Biochemist: The target is a FAS1 domain-containing protein from Mucilaginibacter: MKKLLFMLFIVTASGGLCAQKSFAQAPVLLSGINDESDYYKFAALVRSAGIEADLKTAGTYTSLAPHNVLFRNMAPEKLDSLQNDKAKLAMVLKAHIIKGKFTKADIIKKLSLGKGKATLTNLLGQPLKLSLGADKALVVTDIKGNKANFLKFDITDPQGVIHGIDNVLMIGK

The starting nanobody, numbered sequentially along its chain, is: QVQLVETGGGLVQPGGSLRLSCTASGFTISAVGSTWYRQAPGKQRELVAVISNIGGRTNYTDSVRGRFTISRDNTKNMVYLQMNSLKPEDTAVYYCNVRGTGSWGQGTQVTVSS

Predicted structure:
Amino acid sequence: MKKLLFMLFIVTASGGLCAQKSFAQAPVLLSGINDESDYYKFAALVRSAGIEADLKTAGTYTSLAPHNVLFRNMAPEKLDSLQNDKAKLAMVLKAHIIKGKFTKADIIKKLSLGKGKATLTNLLGQPLKLSLGADKALVVTDIKGNKANFLKFDITDPQGVIHGIDNVLMIGK
Amino acid sequence: QVQLVETGGGLVQPGGSLRLSCTASGFTISAVGSTWYRQAPGKQRELVAVISNIGGRTNYTDSVRGRFTISRDNTKNMVYLQMNSLKPEDTAVYYCNVRGTGSWGQGTQVTVSS
Repeated sequence: MKKLLFMLFIVTASGGLCAQKSFAQAPVLLSGINDESDYYKFAALVRSAGIEADLKTAGTYTSLAPHNVLFRNMAPEKLDSLQNDKAKLAMVLKAHIIKGKFTKADIIKKLSLGKGKATLTNLLGQPLKLSLGADKALVVTDIKGNKANFLKFDITDPQGVIHGIDNVLMIGK
Repeated sequence: QVQLVETGGGLVQPGGSLRLSCTASGFTISAVGSTWYRQAPGKQRELVAVISNIGGRTNYTDSVRGRFTISRDNTKNMVYLQMNSLKPEDTAVYYCNVRGTGSWGQGTQVTVSS
């Protein structure tokens, strides 16, 4: 389904200018994630959330993408609330995005220099606290104190890098 | 201090079943979501199944959906993974984790081999 959209075979808007060619020449946000990826739901949300200008302003960025299973396991009313409020969706997605490219190696270096702790700033200007757990597992903590483990590192993306995580990060309330 | 102990692994033939258990101490499992992971030799640890803290909602990766069932018993502070129709590809060390604690147990080995 989404694969046909991303392959840009034919898109026709009745009487409108919805030329597939014009879209095919623009970079697809998070193109390092395809529809077979364990992280495609995050990428799909980013592509539809209307935050392209914010990402363009950031230039290069690091995305912390929740695993698909986390979206599928979300309470239906919470998911509906998120999907039906475009402004809130945009804020939640920007909470997962950090200006600048931070590979696994970059993160580990920051943690080493910070004695196992480091802070990065998301596109909402909020702190994301990075730390090492008891077994040296990497953890990110959002502004609300919710924690996520890193599942996958260094997914290649033309605009930076993507890491997979096992929780959805929250915005401040 | 949070401690997690996985048990129930073993050697089983393809098509067989195993039930894994995770006991947590120093932490109440029902306060946050719980997750089973697995790691085959030379591979990254991968997510297998999740159960939410509220409502007991469950979900699975595509490779195990329909074969594995995550559950928990809050009165015993335990999380379970029932594994049916096991395949050689399921061979791994299995870990439970309480989401975001940063703590991992030693895991339990599951080997599916004739």

Structural biologist: All structures and shifts in binding here are computed, and none is confirmed by measurement.

Biochemist: What do the binder changes p.Asn59Gly in CDR2 and p.Arg99Trp in CDR3 do?

Structural biologist: Predicted affinity falls sharply. Asn59 originally hydrogen-bonds to the target's Arg72 and rests against its helical Val69 and Asn73, while Arg99 meets the target's Leu70 and Asp166. Glycine removes a side chain and tryptophan adds bulk, but the variant cannot be placed reliably, so the cause is unclear.

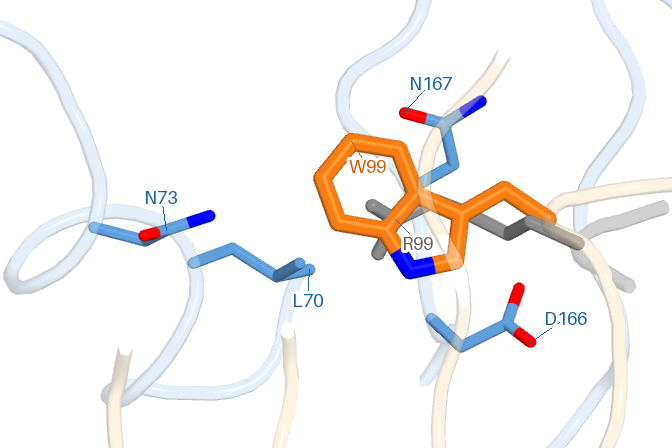
The p.Arg99Trp change near Leu70 and Asp166, with the old side chain gray, the new one orange and target residues blue. Each close-up shows one of several predicted models, with close polar atoms joined by dashes; the text follows the consensus of the predictions, so the two can differ.

Biochemist: And p.Thr58Val in CDR2 with p.Ser103Val in CDR3?

Structural biologist: Computed binding is essentially unchanged, and the parent sequence stays. Position 58 bonds to the target's Asn73 through its backbone, which valine does too. Position 103 loses only a faint contact with the target's Ala134.

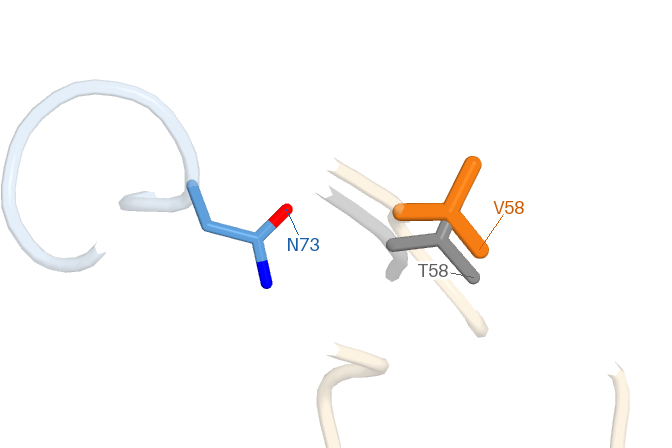
The p.Thr58Val change beside the target's Asn73.

Biochemist: What about p.Gly33Arg in CDR1, p.Asn53Asp in CDR2 and p.Arg99Asn?

Structural biologist: Predicted affinity rises greatly, and this becomes the parent sequence. Where glycine made no stable contact, Arg33 lies against the target's Leu70 and hydrogen-bonds to its Asn167 and Asp166 backbone. Asn99 gives up the old arginine's contacts and only grazes the target's Lys147 and Asn167. Position 53 stays off the interface, and Thr58 loses its backbone bond. An arginine may reach this patch better from position 33, though the changes are not separated.

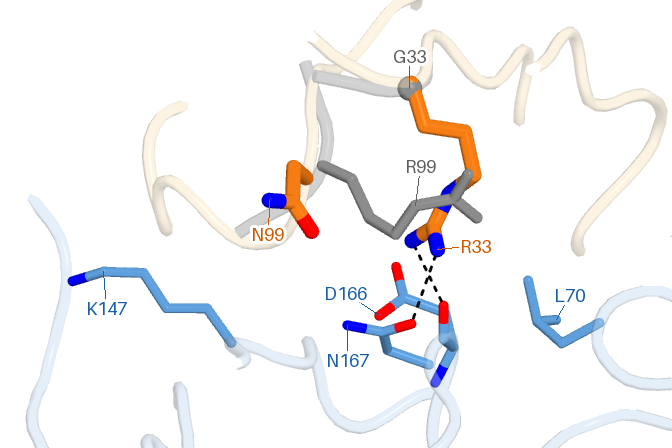
The p.Gly33Arg and p.Arg99Asn changes near the target's Leu70, Lys147, Asp166 and Asn167.

Biochemist: How do p.Val50Gln and p.Ser52Leu fare in CDR2?

Structural biologist: The modelled interface deteriorates badly. In the parent sequence, Val50 nestles against the target's Val69 and Asn73, and Ser52 skims Asn73. Polar glutamine may suit that greasy contact poorly, or leucine may crowd the helix, but no dependable complex emerges to tell us.

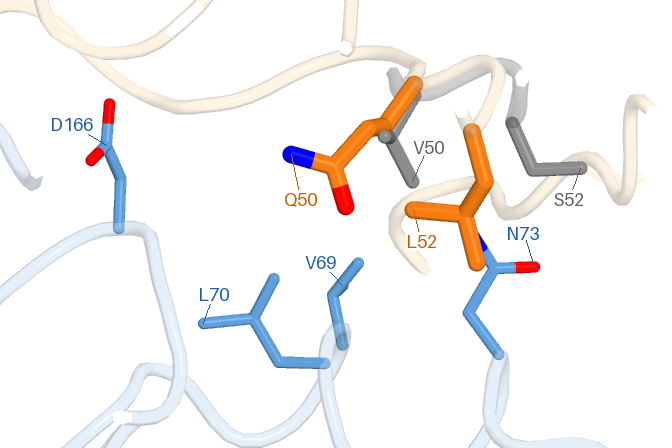
The p.Val50Gln and p.Ser52Leu changes near the target's Val69, Leu70 and Asn73.

Biochemist: Suppose p.Ser52Val comes with p.Gly102Asp in CDR3?

Structural biologist: That is a much poorer predicted binder, with no settled binding mode. Gly102 had a backbone hydrogen bond to the target's Ala134. A charge there might be costly, but so might branching at position 52, beside the target's Asn73.

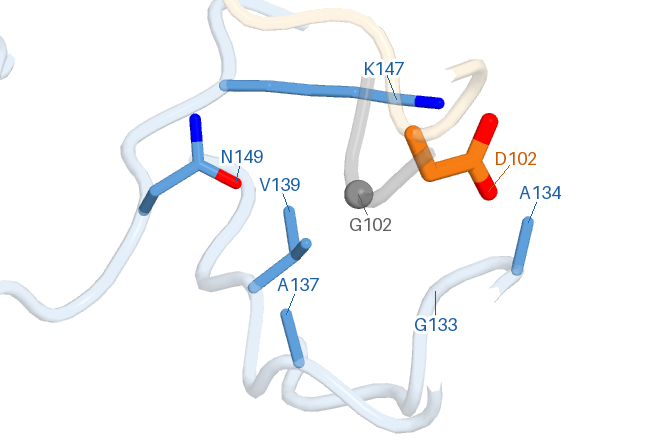
The p.Gly102Asp change near the target's Ala134, Val139, Lys147 and Asn149.

Biochemist: What follows from p.Val50Ile with p.Gly100Arg in CDR3?

Structural biologist: Predicted affinity holds about level, so neither is kept. Isoleucine preserves valine's hydrophobic character and its contacts with the target's Val69 and Asn73. Arg100 merely brushes the target's Lys147, as glycine did. The binder gains a salt bridge from Arg45 to the target's Asp135 and a bond from Asn99 to its Asp166 backbone, but Arg33 leaves the target's Leu70.

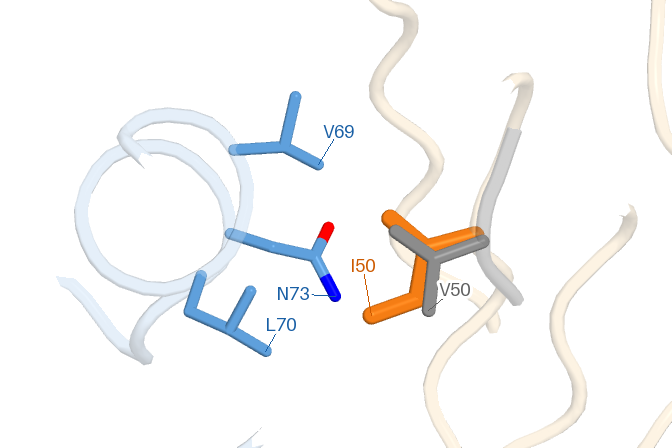
The p.Val50Ile change beside the target's Val69, Leu70 and Asn73.

Biochemist: And p.Ser34Thr alone, in CDR1?

Structural biologist: Computed binding goes up, and the change joins the parent sequence. Neither residue contacts the target consistently, but the binder's framework Tyr37 now leans on the target's Asp166. The extra methyl group may act indirectly, by adjusting the binder's own structure.

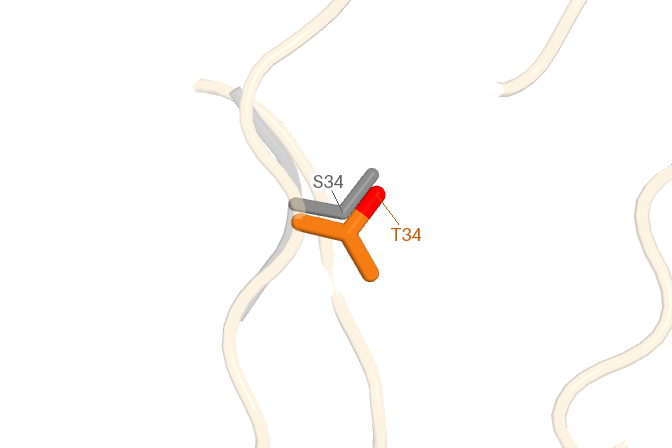
The p.Ser34Thr change, with no target residue close enough to draw.

Biochemist: What happens with p.Asn59Leu and p.Ser103Pro?

Structural biologist: Predicted affinity is far lower, and the complex is too uncertain to read. Leucine's side chain cannot replace Asn59's hydrogen bonds to the target's Arg72. Ser103 only skirted the target's Ala134 and Asp135, but proline could distort CDR3, so either change may be responsible.

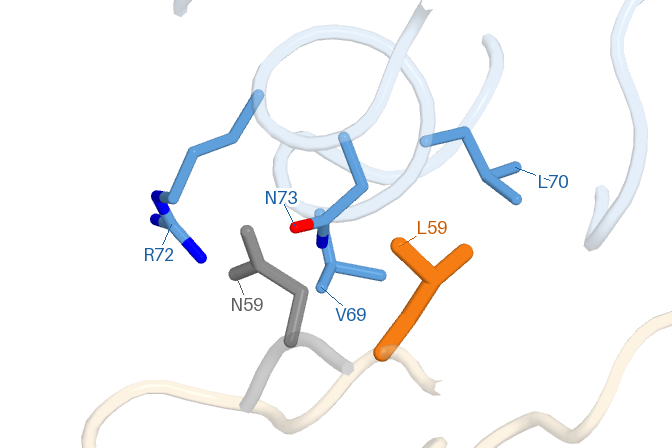
The p.Asn59Leu change near the target's Val69, Arg72 and Asn73.

Biochemist: How about p.Thr101Asn and p.Gly102Thr in CDR3?

Structural biologist: The modelled interface improves, and both enter the parent sequence. Position 102 trades a backbone bond to the target's Asn149 for contact with its strand residues Val139 and Lys147. Position 101 remains marginal, while Asn99 gains a hydrogen bond to the target's Asn167. Small, neutral threonine plausibly suits the valine better than aspartate would, though neither is tested alone.

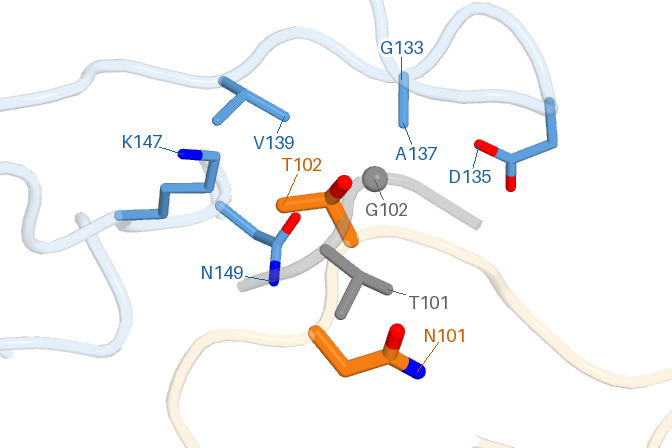
The p.Gly102Thr and p.Thr101Asn changes near the target's Val139, Lys147 and Asn149.

Biochemist: What does p.Arg33Phe do by itself?

Structural biologist: Computed binding goes down steeply. Arginine's hydrogen bonds to the target's Asp166 backbone and Asn167 vanish, and phenylalanine hardly reaches the target's Asn73. The binder's Asp62 also loses its salt bridge to the target's Arg72, although Gln44 gains contact with its Phe153. This single change suggests that position 33 needs a long hydrogen-bond donor, and bulk is no substitute.

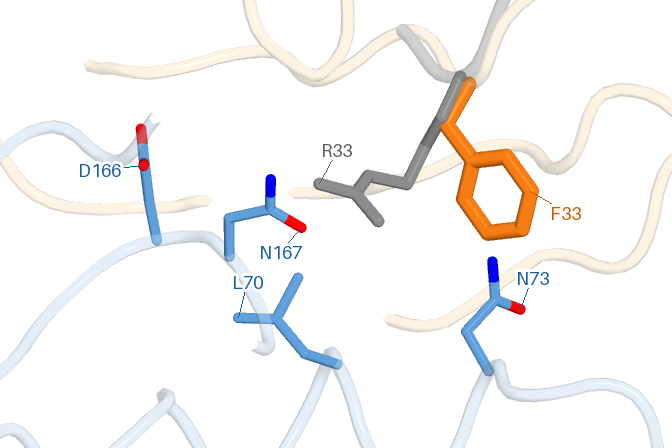
The p.Arg33Phe change near the target's Asn73, Asp166 and Asn167.

Biochemist: And p.Arg33Phe together with p.Thr58Ser and p.Asn59Gln?

Structural biologist: Again, a far poorer predicted binder. Phe33 rests on the target's Asn73 without arginine's bonds, and position 58 stays peripheral. The longer Gln59 lies along the target's helix but forms no hydrogen bond to its Arg72, and the binder's Arg57 and Tyr60 lose their bonds to that helix. Since p.Arg33Phe is so costly alone, glutamine's share is uncertain.

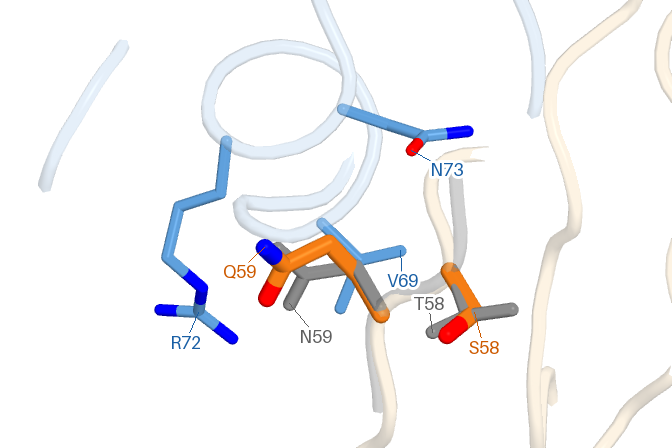
The p.Asn59Gln and p.Thr58Ser changes beside the target's Val69, Arg72 and Asn73.

Biochemist: What about p.Arg33Tyr with p.Asn99Thr?

Structural biologist: Predicted affinity falls. Both new residues lie against the target's Lys173, abandoning the bonds to its Asn167 and Asp166 backbone. Extra contacts from the binder's Gln44 to the target's Leu151 and Phe153 apparently do not compensate, and tyrosine's hydroxyl does not stand in for arginine.

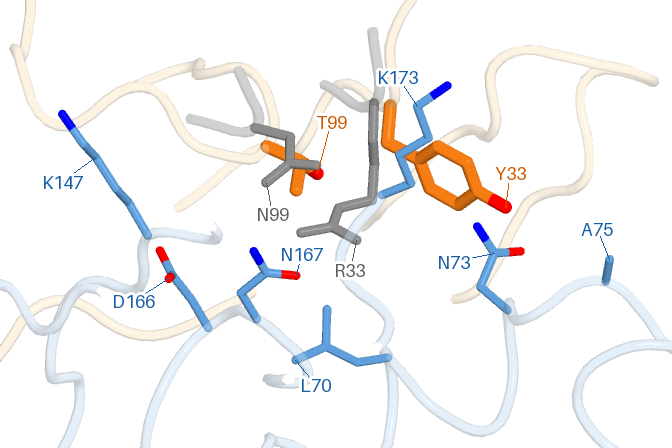
The p.Arg33Tyr and p.Asn99Thr changes near the target's Asp166, Asn167 and Lys173.

Biochemist: What comes of p.Ile54Gly and p.Gly55Asp in CDR2?

Structural biologist: Predicted affinity is higher, and the pair is carried into the parent sequence. Neither position engages the target before or after, so contacts do not explain it. An altered loop shape is one possibility.

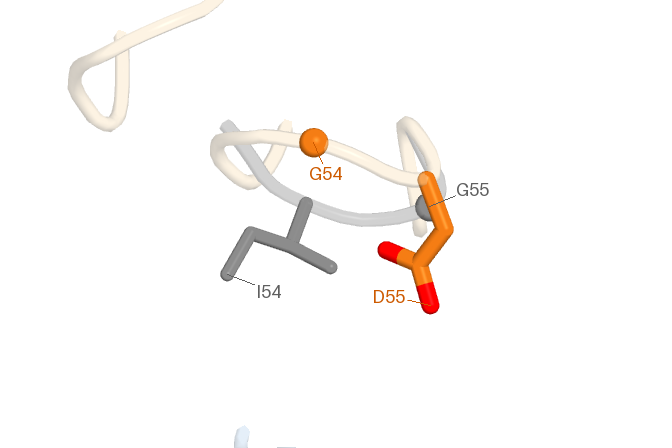
The p.Ile54Gly and p.Gly55Asp changes, with no target residue close enough to draw.

Biochemist: And p.Ser52Arg on its own?

Structural biologist: The modelled interface deteriorates. Unlike serine, Arg52 hydrogen-bonds to the backbone of the target's Asn73 and Met74 and touches its Ala75. However, the binder's Arg57 loses its own hold on Asn73 and Ala75, so the two arginines seem to compete for one site.

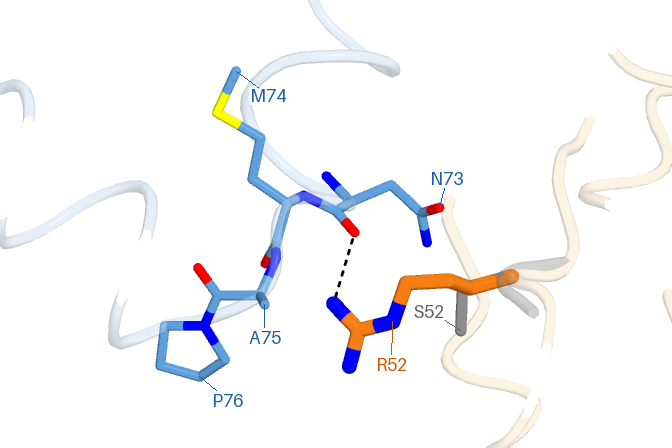
The p.Ser52Arg change near the target's Asn73, Met74 and Ala75.

Biochemist: How do p.Ala31Gly in CDR1, p.Arg57Ser and p.Asn99Glu turn out?

Structural biologist: Computed binding goes down a long way. Position 31 loses a slight touch on the target's Lys173. Short Ser57 bonds to the target's Arg72 instead of reaching its Asn73 backbone and Ala75, while the binder's Asn59 and Tyr60 lose their Arg72 bonds. Glu99 lacks asparagine's bond to the target's Asn167 and may be repelled by the neighboring Asp166. The loss cannot be pinned on one change.

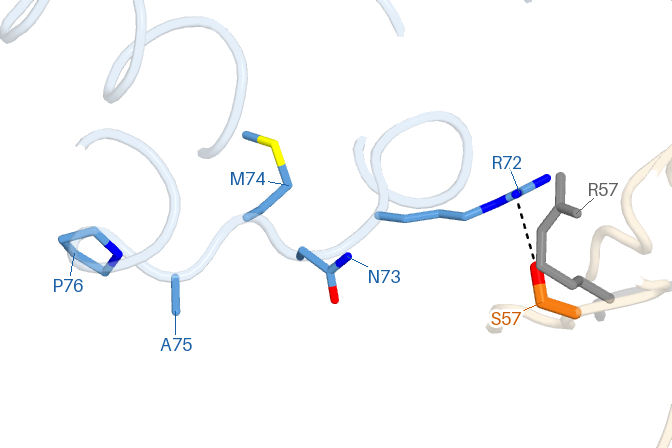
The p.Arg57Ser change near the target's Arg72, Asn73 and Ala75.

Biochemist: And p.Ala31Ser with p.Gly100Asn?

Structural biologist: Predicted affinity scarcely moves, so the parent sequence stands. Ser31 drifts from the target's Lys173. Asn100 gains a hydrogen bond to the target's Lys147 backbone, perhaps offset by the binder's Gln44 losing one to the target's Phe153 backbone.

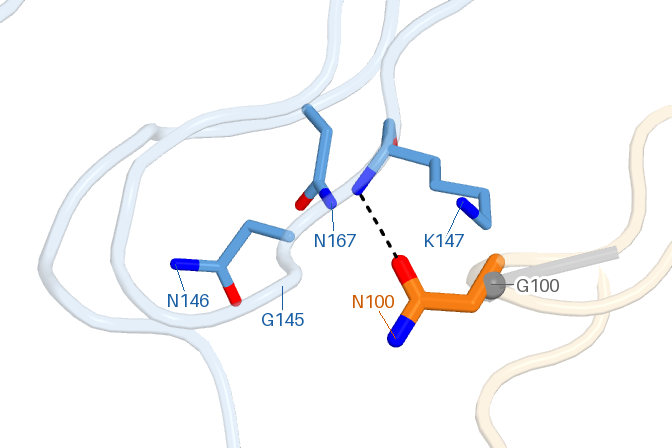
The p.Gly100Asn change beside the target's Lys147.

Biochemist: Which design is best overall?

Structural biologist: The one combining p.Gly33Arg, p.Ser34Thr, p.Asn53Asp, p.Ile54Gly, p.Gly55Asp, p.Arg99Asn, p.Thr101Asn and p.Gly102Thr. It has a confidently modelled interface and much higher predicted affinity than the start: QVQLVETGGGLVQPGGSLRLSCTASGFTISAVRTTWYRQAPGKQRELVAVISDGDGRTNYTDSVRGRFTISRDNTKNMVYLQMNSLKPEDTAVYYCNVNGNTSWGQGTQVTVSS

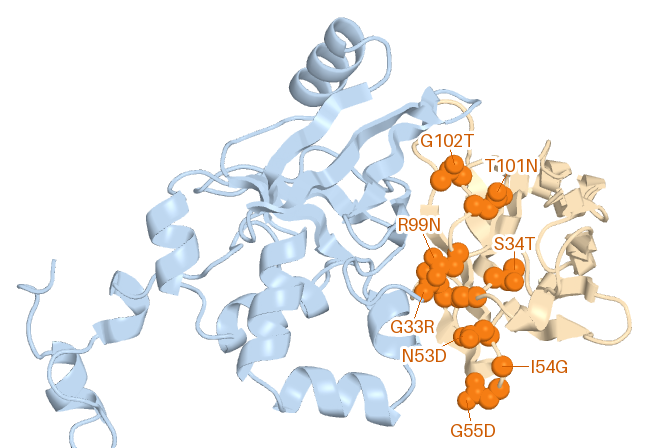
The final complex, with the target pale blue, the binder pale orange and side chains that differ from the start as orange spheres.

Biochemist: So what does this target want from a binder?

Structural biologist: The predictions favor arginine at binder position 33, bonding to the target's Asp166 and Asn167, with asparagine at 99 alongside. Along the target's helix, they favor valine or isoleucine at 50, Arg57 reaching the Asn73 backbone, and Asn59, the Tyr60 backbone and acidic Asp62 holding Arg72. The binder's framework matters too: Tyr37 and Leu47 cover the target's Leu151, Gln44 bonds to the backbone just beyond it, and Arg45 and Trp104 meet the target's Asp135. Small, neutral Thr102 fits against the target's Val139, and Thr34 helps from outside the interface.

They disfavor aromatics at 33, larger residues at 52 and, less certainly, replacing Asn59 or Arg57 or putting acids at 99 or 102. A new hydrogen bond seems worth little if it displaces an existing one.